Substitutions in a nanobody directed at a plastocyanin-like domain

Target, a plastocyanin-like domain-containing protein from the Terrabacteria group: MAITLTGGMAEYDWGIDGRRFDMNQPLDGAHEIREGERVRFTITNDTEMWHPFHLHGHTYQHEGGGPRKDTSIILPKQALTVDFDADNPGLWVAHCHNIYHAETGMTTVIGYRA

Starting nanobody (VHH): AVQLQASGGGFVQPGGSLRLSCAASGFTDDDYIMGWFRQAPGKEREFVSAIYWKYGDTYYADSVKGRFTISRDNSKNTVYLQMNSLRAEDTATYYCAATDIYYDFTEDNVLYWGQGTQVTVSS

Modelled complex:
């Protein structure tokens, strides 16, 4: 599952996959997962700023293993591949942990498919 | 209040090594980034290296990758910058810096600065 962090300082249009999160349409562009799956996200930072990627409700491991964590900084133009278990059904969010970037639109819903 | 105390600067010949230290106090959690900036005379302050305290992930400017290593000692709330293979262009005042994960780790948004420590690389 691919997630691209997008936006810039000039337009201040922080988003995911070129889309700014809209609180009035929170499921638009939502990322769907299924209970019991091991989910892989590939997160690409297609911006000129570093972004702490933060996942609610789960902890992930970086590709290749290691400790479980919920926040990882992704440097400009770099990518991170993570794996987590879909073992906590609900509606969750993932976002840049910088509060201004998240509130501007760098947020996506992570939803369990019924 | 967060306070940062940097030390370890000095004079060294090209190819030499130095180790900088920065002790921190006053943080209330582990969701912070701590690291180093440097400023040569007449230049802008620039990012050198950082560590995300909670998980220990490290980051480096391209100009220092492979030569500098950032590390931490959790028991002393201290970061270290091991600087190897030093070059004349590494001559600068080095500043310890810290901010919460909620802010950018850039010169304009760093919340806390230590006093500078001088590193001079000269033959």
């Amino acid at each position: 599952m691919a997630i691209t962090l997008t936006g810039g300082m000039a337009e201040y249009d922080w988003g995911i996959d070129g889309r700014r999160f809209d609180m009035n349409q929170p499921l638009d562009g939502a990322h769907e997962i299924r209970e019991g799956e091991r989910v892989r996200f590939t997160i690409t930072n297609d911006t000129e700023m570093w972004h702490p990627f933060h996942l609610h409700g789960h902890t992930y491991q970086h590709e290749g293993g290691g400790p479980r964590k919920d926040t990882s900084i992704i440097l400009p133009k770099q990518a991170l591949t993570v794996d987590f278990d879909a073992d906590n059904p609900g509606l969750w969010v993932a976002h840049c942990h910088n509060i201004y970037h998240a509130e501007t639109g760098m947020t996506t819903v992570i939803g369990y498919r019924a | 209040a967060v306070q940062l105390q940097a030390s370890g600067g000095g004079f060294v010949q090209p190819g030499g090594s130095l180790r900088l230290s920065c002790a921190a106090s006053g943080f209330t959690d582990d969701d912070y980034i701590m690291g180093w900036f440097r400023q040569a005379p007449g230049k802008e302050r620039e990012f050198v290296s950082a560590i995300y305290w909670k998980y220990g992930d490290t980051y480096y400017a391209d100009s220092v990758k492979g030569r500098f290593t950032i590390s931490r000692d959790n028991s002393k709330n201290t970061v270290y910058l091991q600087m190897n293979s030093l070059r004349a262009e590494d001559t600068a005042t080095y500043y310890c810096a810290a901010t919460d994960i909620y802010y950018d780790f850039t010169e304009d948004n760093v919340l806390y600065w230590g006093q500078g420590t001088q590193v001079t690389v000269s033959s």

The site spanned target strand residues P52 and T71 to I73, loop residues W50, R68 to D70, L75, H97 and N98, and helical residues I99 to H101. The nanobody's CDR1 touched target W50, CDR2 lay along K69 to L75, and CDR3 reached H97 to Y100. Numbering is sequential along each chain, with no antibody scheme applied. Every structure was predicted and every binding outcome inferred from those models, without any measurement. All substitutions were made in the binder, each on the best design so far, called the baseline.

Trial 1 made Y59->V in CDR2, where the tyrosine touched target I73 and L75 and hydrogen-bonded to the I73 backbone. The variant ranked higher and became the baseline. Valine kept both nonpolar contacts and added target W50, while binder D57 traded a salt bridge with target K69 for a bond to the I73 backbone. The smaller side chain may have let CDR2 settle against the strand.

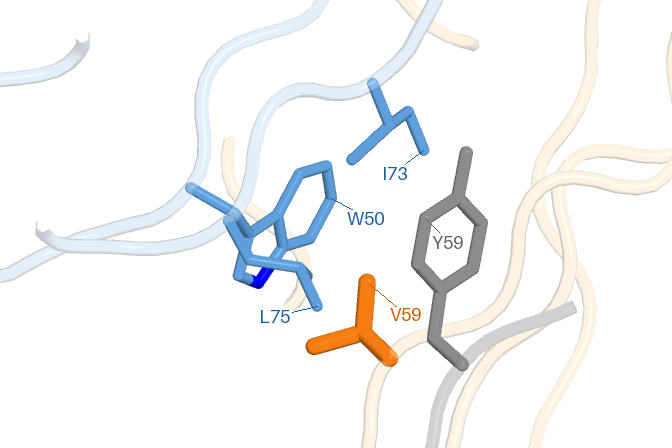
Y59->V beside target W50, I73 and L75, with the old side chain gray, the new one orange and target residues blue. Each close-up shows one of several predicted models, with close polar atoms joined by dashes; the text follows the consensus of the predictions, so the two can differ.

Trial 2 combined Y102->R, N109->Y and L111->Q in CDR3. Y102 touched target H97 and I99 and shared a backbone hydrogen bond with I99; the other two had no stable contacts. Predicted affinity was higher, and all three were carried forward. R102 kept the H97 contact and backbone bond, Y109 reached target Y100, and Q111 remained free. The new aromatic contact may have contributed, although this trial could not apportion credit.

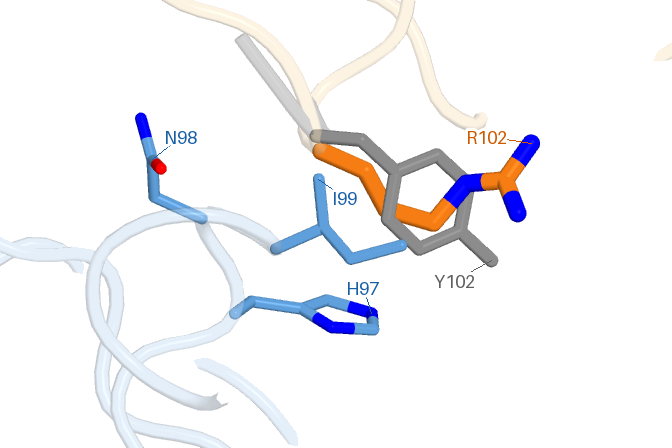
Y102->R beside target H97, N98 and I99.

Trial 3 made V59->Y, R102->G and Y109->D, replacing residues that touched, respectively, the target's W50 patch, H97 and Y100. The design ranked far lower. Y59 regained its bond to the target I73 backbone as binder D57 lost its own, and positions 102 and 109 lost their side-chain contacts. Any of these changes could have contributed.

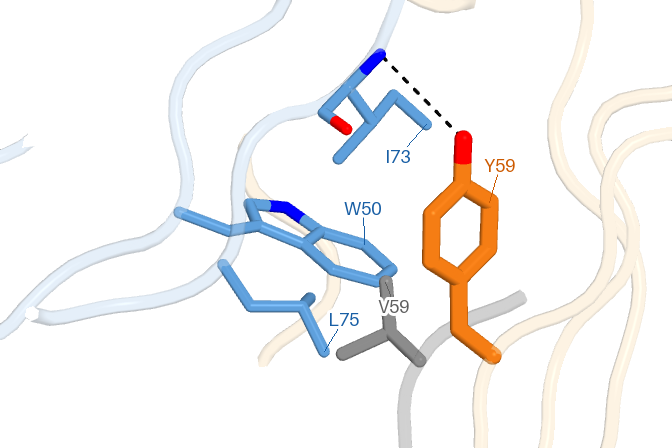
V59->Y beside target W50, I73 and L75.

Trial 4 tested R102->G alone, removing the side chain that lay against target H97. Predicted affinity was lower. The backbone bond to target I99 survived, pointing to lost packing or a more flexible loop as the cause. The drop was smaller than in trial 3, suggesting that the other two substitutions there had together added to the cost.

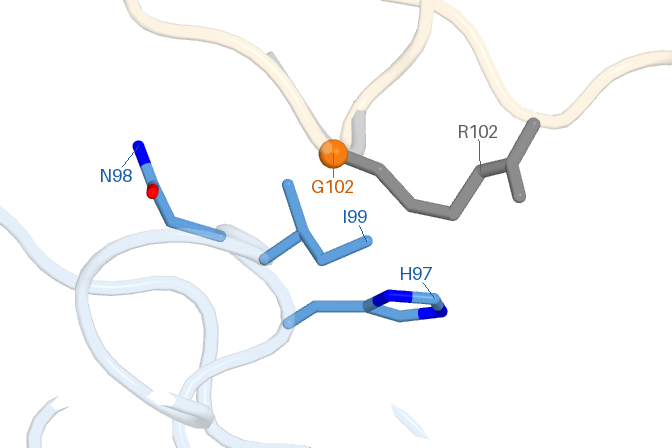
R102->G beside target H97, N98 and I99.

In trial 5, Y55->H replaced a CDR2 tyrosine that rested on target K69 and T71 and hydrogen-bonded to D70. The substitution was expected to hurt severely. No reliable binding pose emerged, perhaps because the shorter histidine could not reproduce both the ring packing and the hydroxyl's bond.

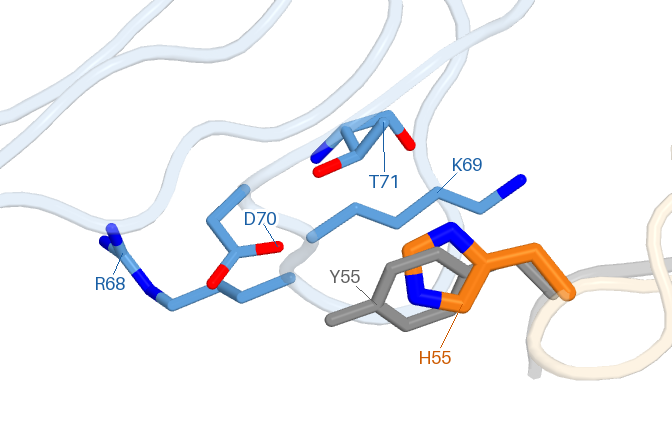
Y55->H beside target R68 to T71.

Trial 6 made Y55->R, replacing the same partner of target K69, D70 and T71. It ranked far lower and could not be placed with confidence. Arginine could in principle pair with target D70, but it lacks an aromatic ring and may have been repelled by R68 and K69.

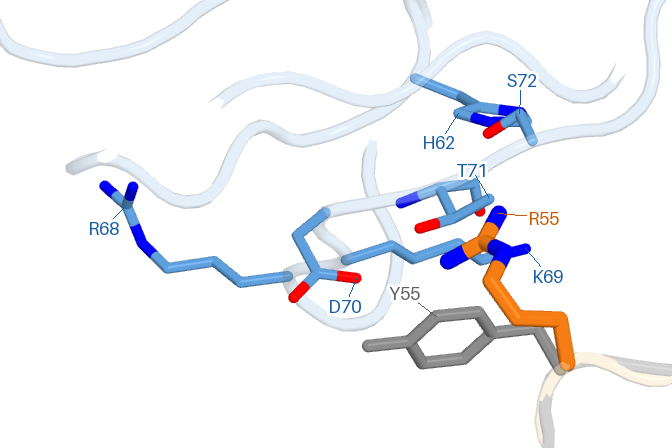
Y55->R laid onto the baseline pose, near target H62 and R68 to S72.

Trial 7 paired Y52->D with T58->I in CDR2. Y52 lay against target T71, while T58 only grazed L75. The pair ranked lower. D52 merely brushed target I73 and I58 stayed peripheral, although binder D57 recovered its salt bridge with target K69. Loss of the ring against T71 was a plausible cause, but it was not isolated.

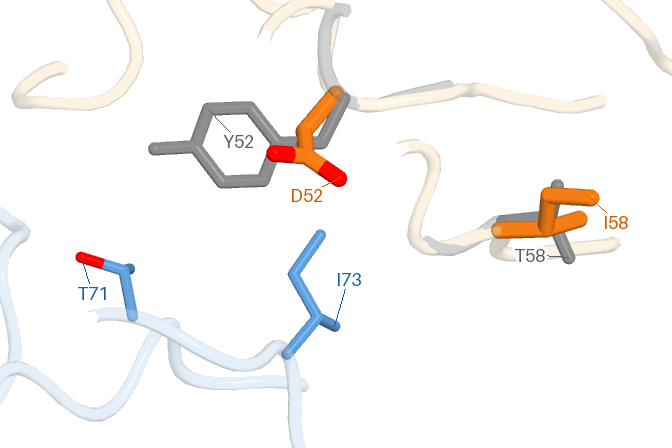
Y52->D and T58->I with target T71 and I73.

Trial 8 introduced I33->R in CDR1, where isoleucine touched target W50. Predicted affinity was much lower, and the pose became uncertain. A long, charged side chain probably fitted poorly where a compact, nonpolar one had met the indole ring.

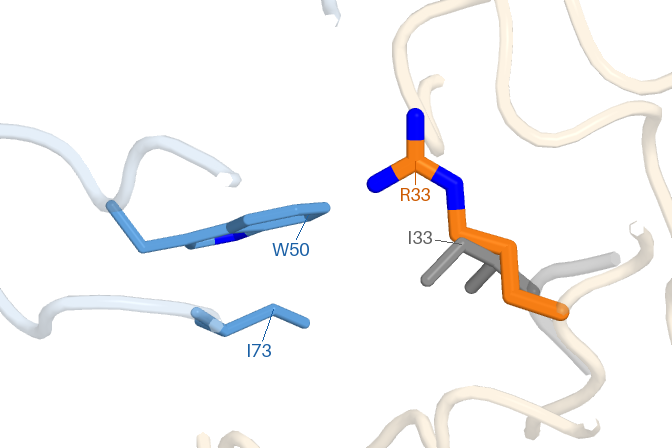
I33->R laid onto the baseline pose, near target W50 and I73.

Trial 9 made R102->Y, restoring the starting residue where arginine touched target H97. The reversion ranked far lower, supporting a role for R102 in the gain of trial 2. Tyrosine touched both target H97 and I99 and kept the backbone bond, so the contacts did not explain the loss.

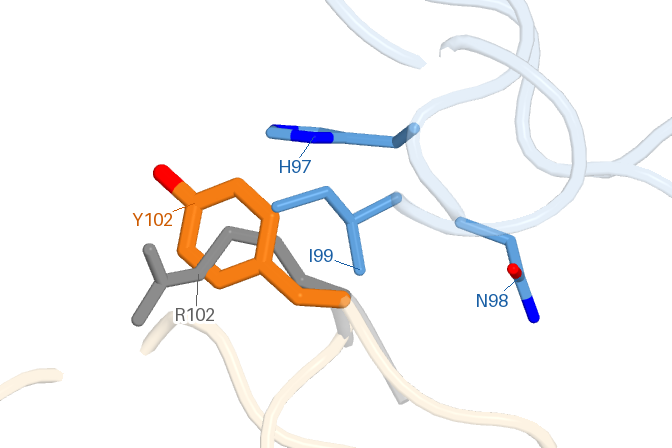
R102->Y beside target H97, N98 and I99.

Trial 10 combined Y55->D and D57->K. Y55 engaged target K69 to T71, and D57 touched I73 and bonded to its backbone. Together they were expected to hurt greatly, and the modelled complex was unreliable. Aspartate may have been repelled by target D70, while lysine reversed the charge at position 57 and could have been repelled by target K69.

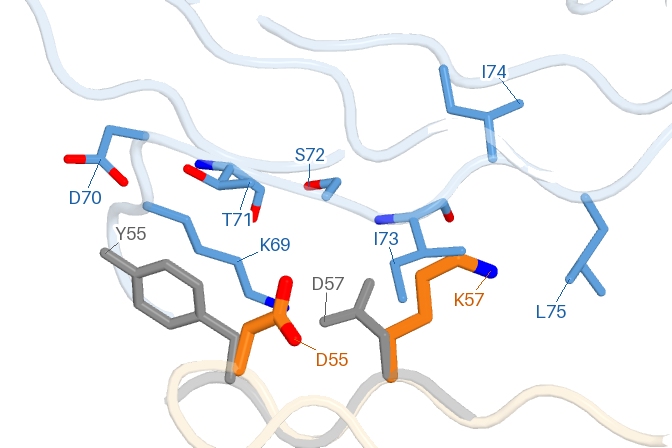
Y55->D and D57->K laid onto the baseline pose, along target K69 to L75.

Trial 11 made Y55->N, I101->V and Y103->V. Y55 bonded to target D70, I101 sat against P52 and H97, and Y103 touched I99 and Y100. Predicted affinity was far lower, with no dependable pose. All three side chains shrank, which may have loosened CDR2 and CDR3 at once.

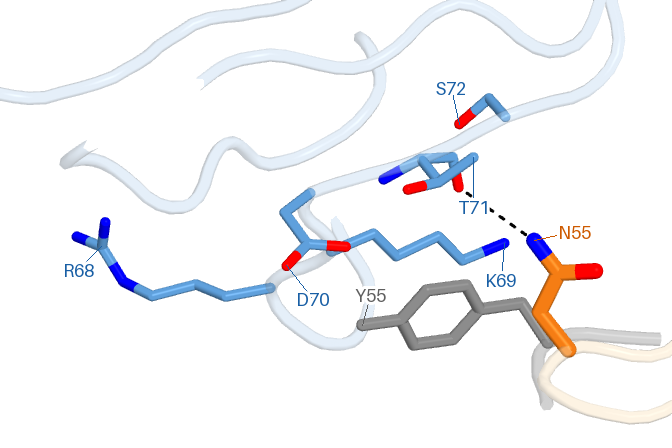
Y55->N beside target R68 to S72.

In trial 12, I101->L exchanged the CDR3 residue against target P52 and H97 for its isomer. The variant ranked lower. Leucine touched the same residues, so the preference may reflect a finer matter of shape, such as isoleucine's branching next to the backbone.

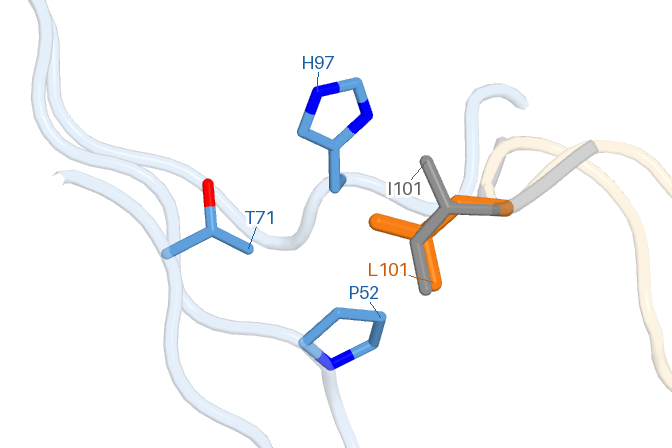
I101->L beside target P52, T71 and H97.

Trial 13 joined I101->T, at that same P52 and H97 contact, with D104->F, where aspartate hydrogen-bonded to target N98. The design ranked far lower, and its placement was uncertain. A hydroxyl in a largely nonpolar contact, the removal of the N98 bond, or both could have been responsible.

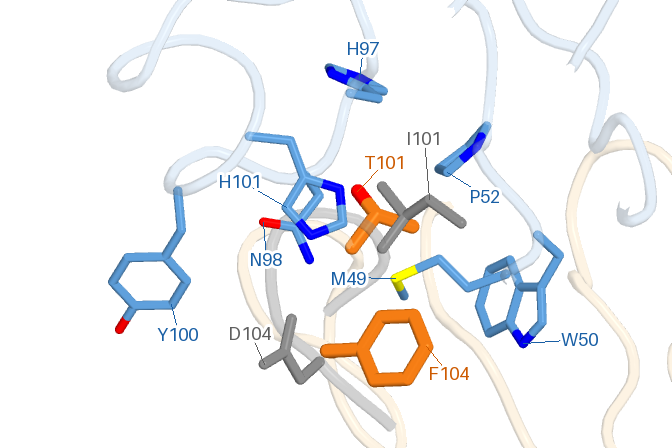
I101->T and D104->F laid onto the baseline pose, near target W50, P52, H97, N98 and Y100.

Trial 14 tested I101->R alone against target P52 and H97. It was expected to hurt badly and yielded no trustworthy pose. Given that even leucine ranked lower, this spot probably had little tolerance for added length and charge.

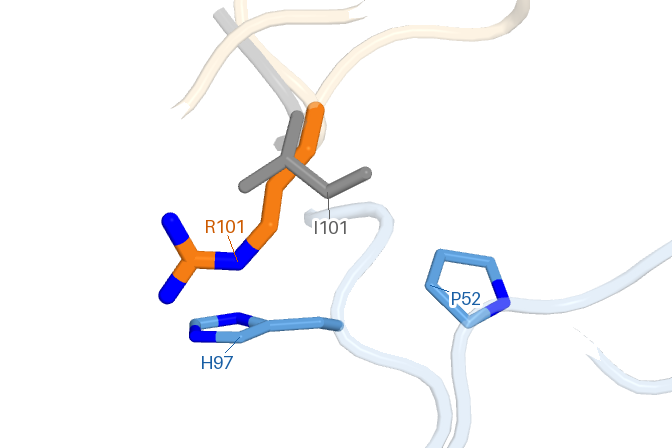
I101->R beside target P52 and H97.

Trial 15 made T99->G and Y103->Q in CDR3. Binder T99 had no stable target contact, while Y103 touched target I99 and Y100. The pair was expected to help and entered the baseline. Q103 both touched and hydrogen-bonded to target Y100, which binder D104 now also reached, while G99 stayed out of steady contact. The new bond or greater backbone freedom from glycine may have helped, but the two were not separated.

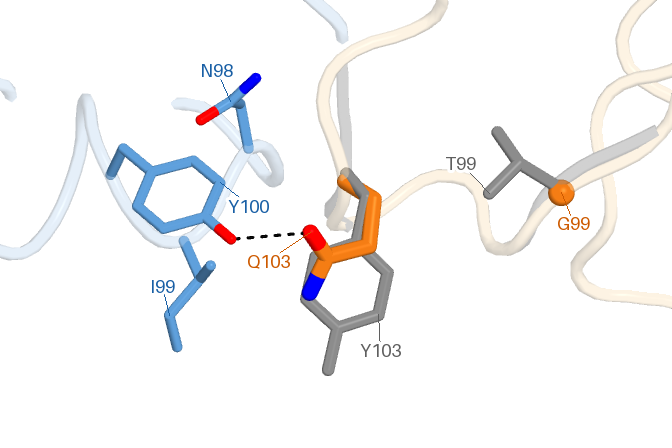
T99->G and Y103->Q with target N98, I99 and Y100.

Trial 16 combined R102->L and D104->Y. R102 touched target H97 and bonded to the I99 backbone, while D104 bonded to N98 and touched Y100. Predicted affinity was much lower. L102 kept only the H97 contact, Y104 found no stable partner, and binder Q103 lost its hold on target Y100. Binder D57 also lost its bond to target I73. New contacts with target W50 and K69 apparently could not compensate for the lost hydrogen bonds.

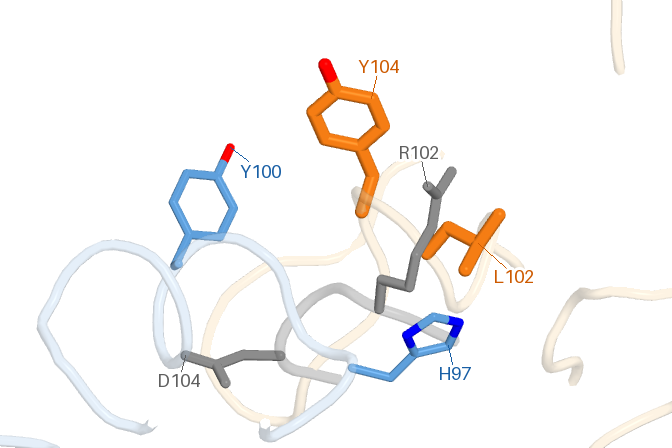
R102->L and D104->Y near target H97 and Y100, with the baseline binder laid onto the new pose.

The best design came from trial 15 and ranked far higher than the start, with a confidently predicted interface. It carried Y59->V, T99->G, Y102->R, Y103->Q, N109->Y and L111->Q.

Final sequence: AVQLQASGGGFVQPGGSLRLSCAASGFTDDDYIMGWFRQAPGKEREFVSAIYWKYGDTVYADSVKGRFTISRDNSKNTVYLQMNSLRAEDTATYYCAAGDIRQDFTEDYVQYWGQGTQVTVSS

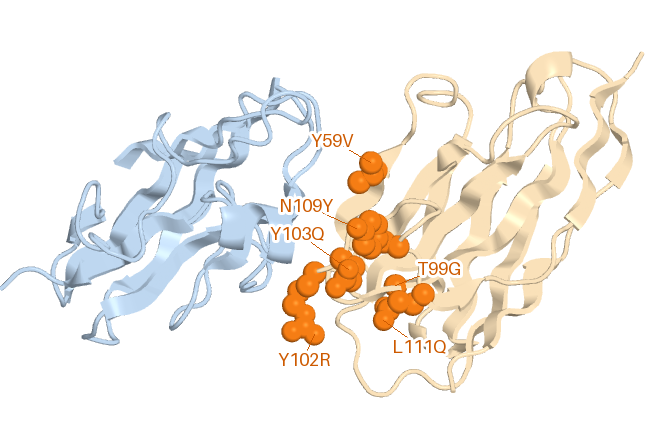
The final complex, with the target pale blue, the binder pale orange and side chains that differ from the start as orange spheres.

Overall, the predictions favored compact nonpolar side chains on the target's hydrophobic surfaces: binder I33 on W50, V59 on W50, I73 and L75, and I101 on P52 and H97. Along the target's K69 to I73 stretch, they favored tyrosine at binder position 55 for both packing and hydrogen bonding, supported by Y52 and D57. In CDR3 they favored arginine at 102 against target H97, with polar Q103 and D104 and aromatic Y109 around target N98 and Y100. The evidence for binder positions 52, 57, 103, 104 and 109 came only from combined substitutions. The predictions argued against replacing Y55 or I101, even conservatively, placing arginine at 33, using glycine or tyrosine at 102, and making combinations that put a bulky aromatic residue in place of D104.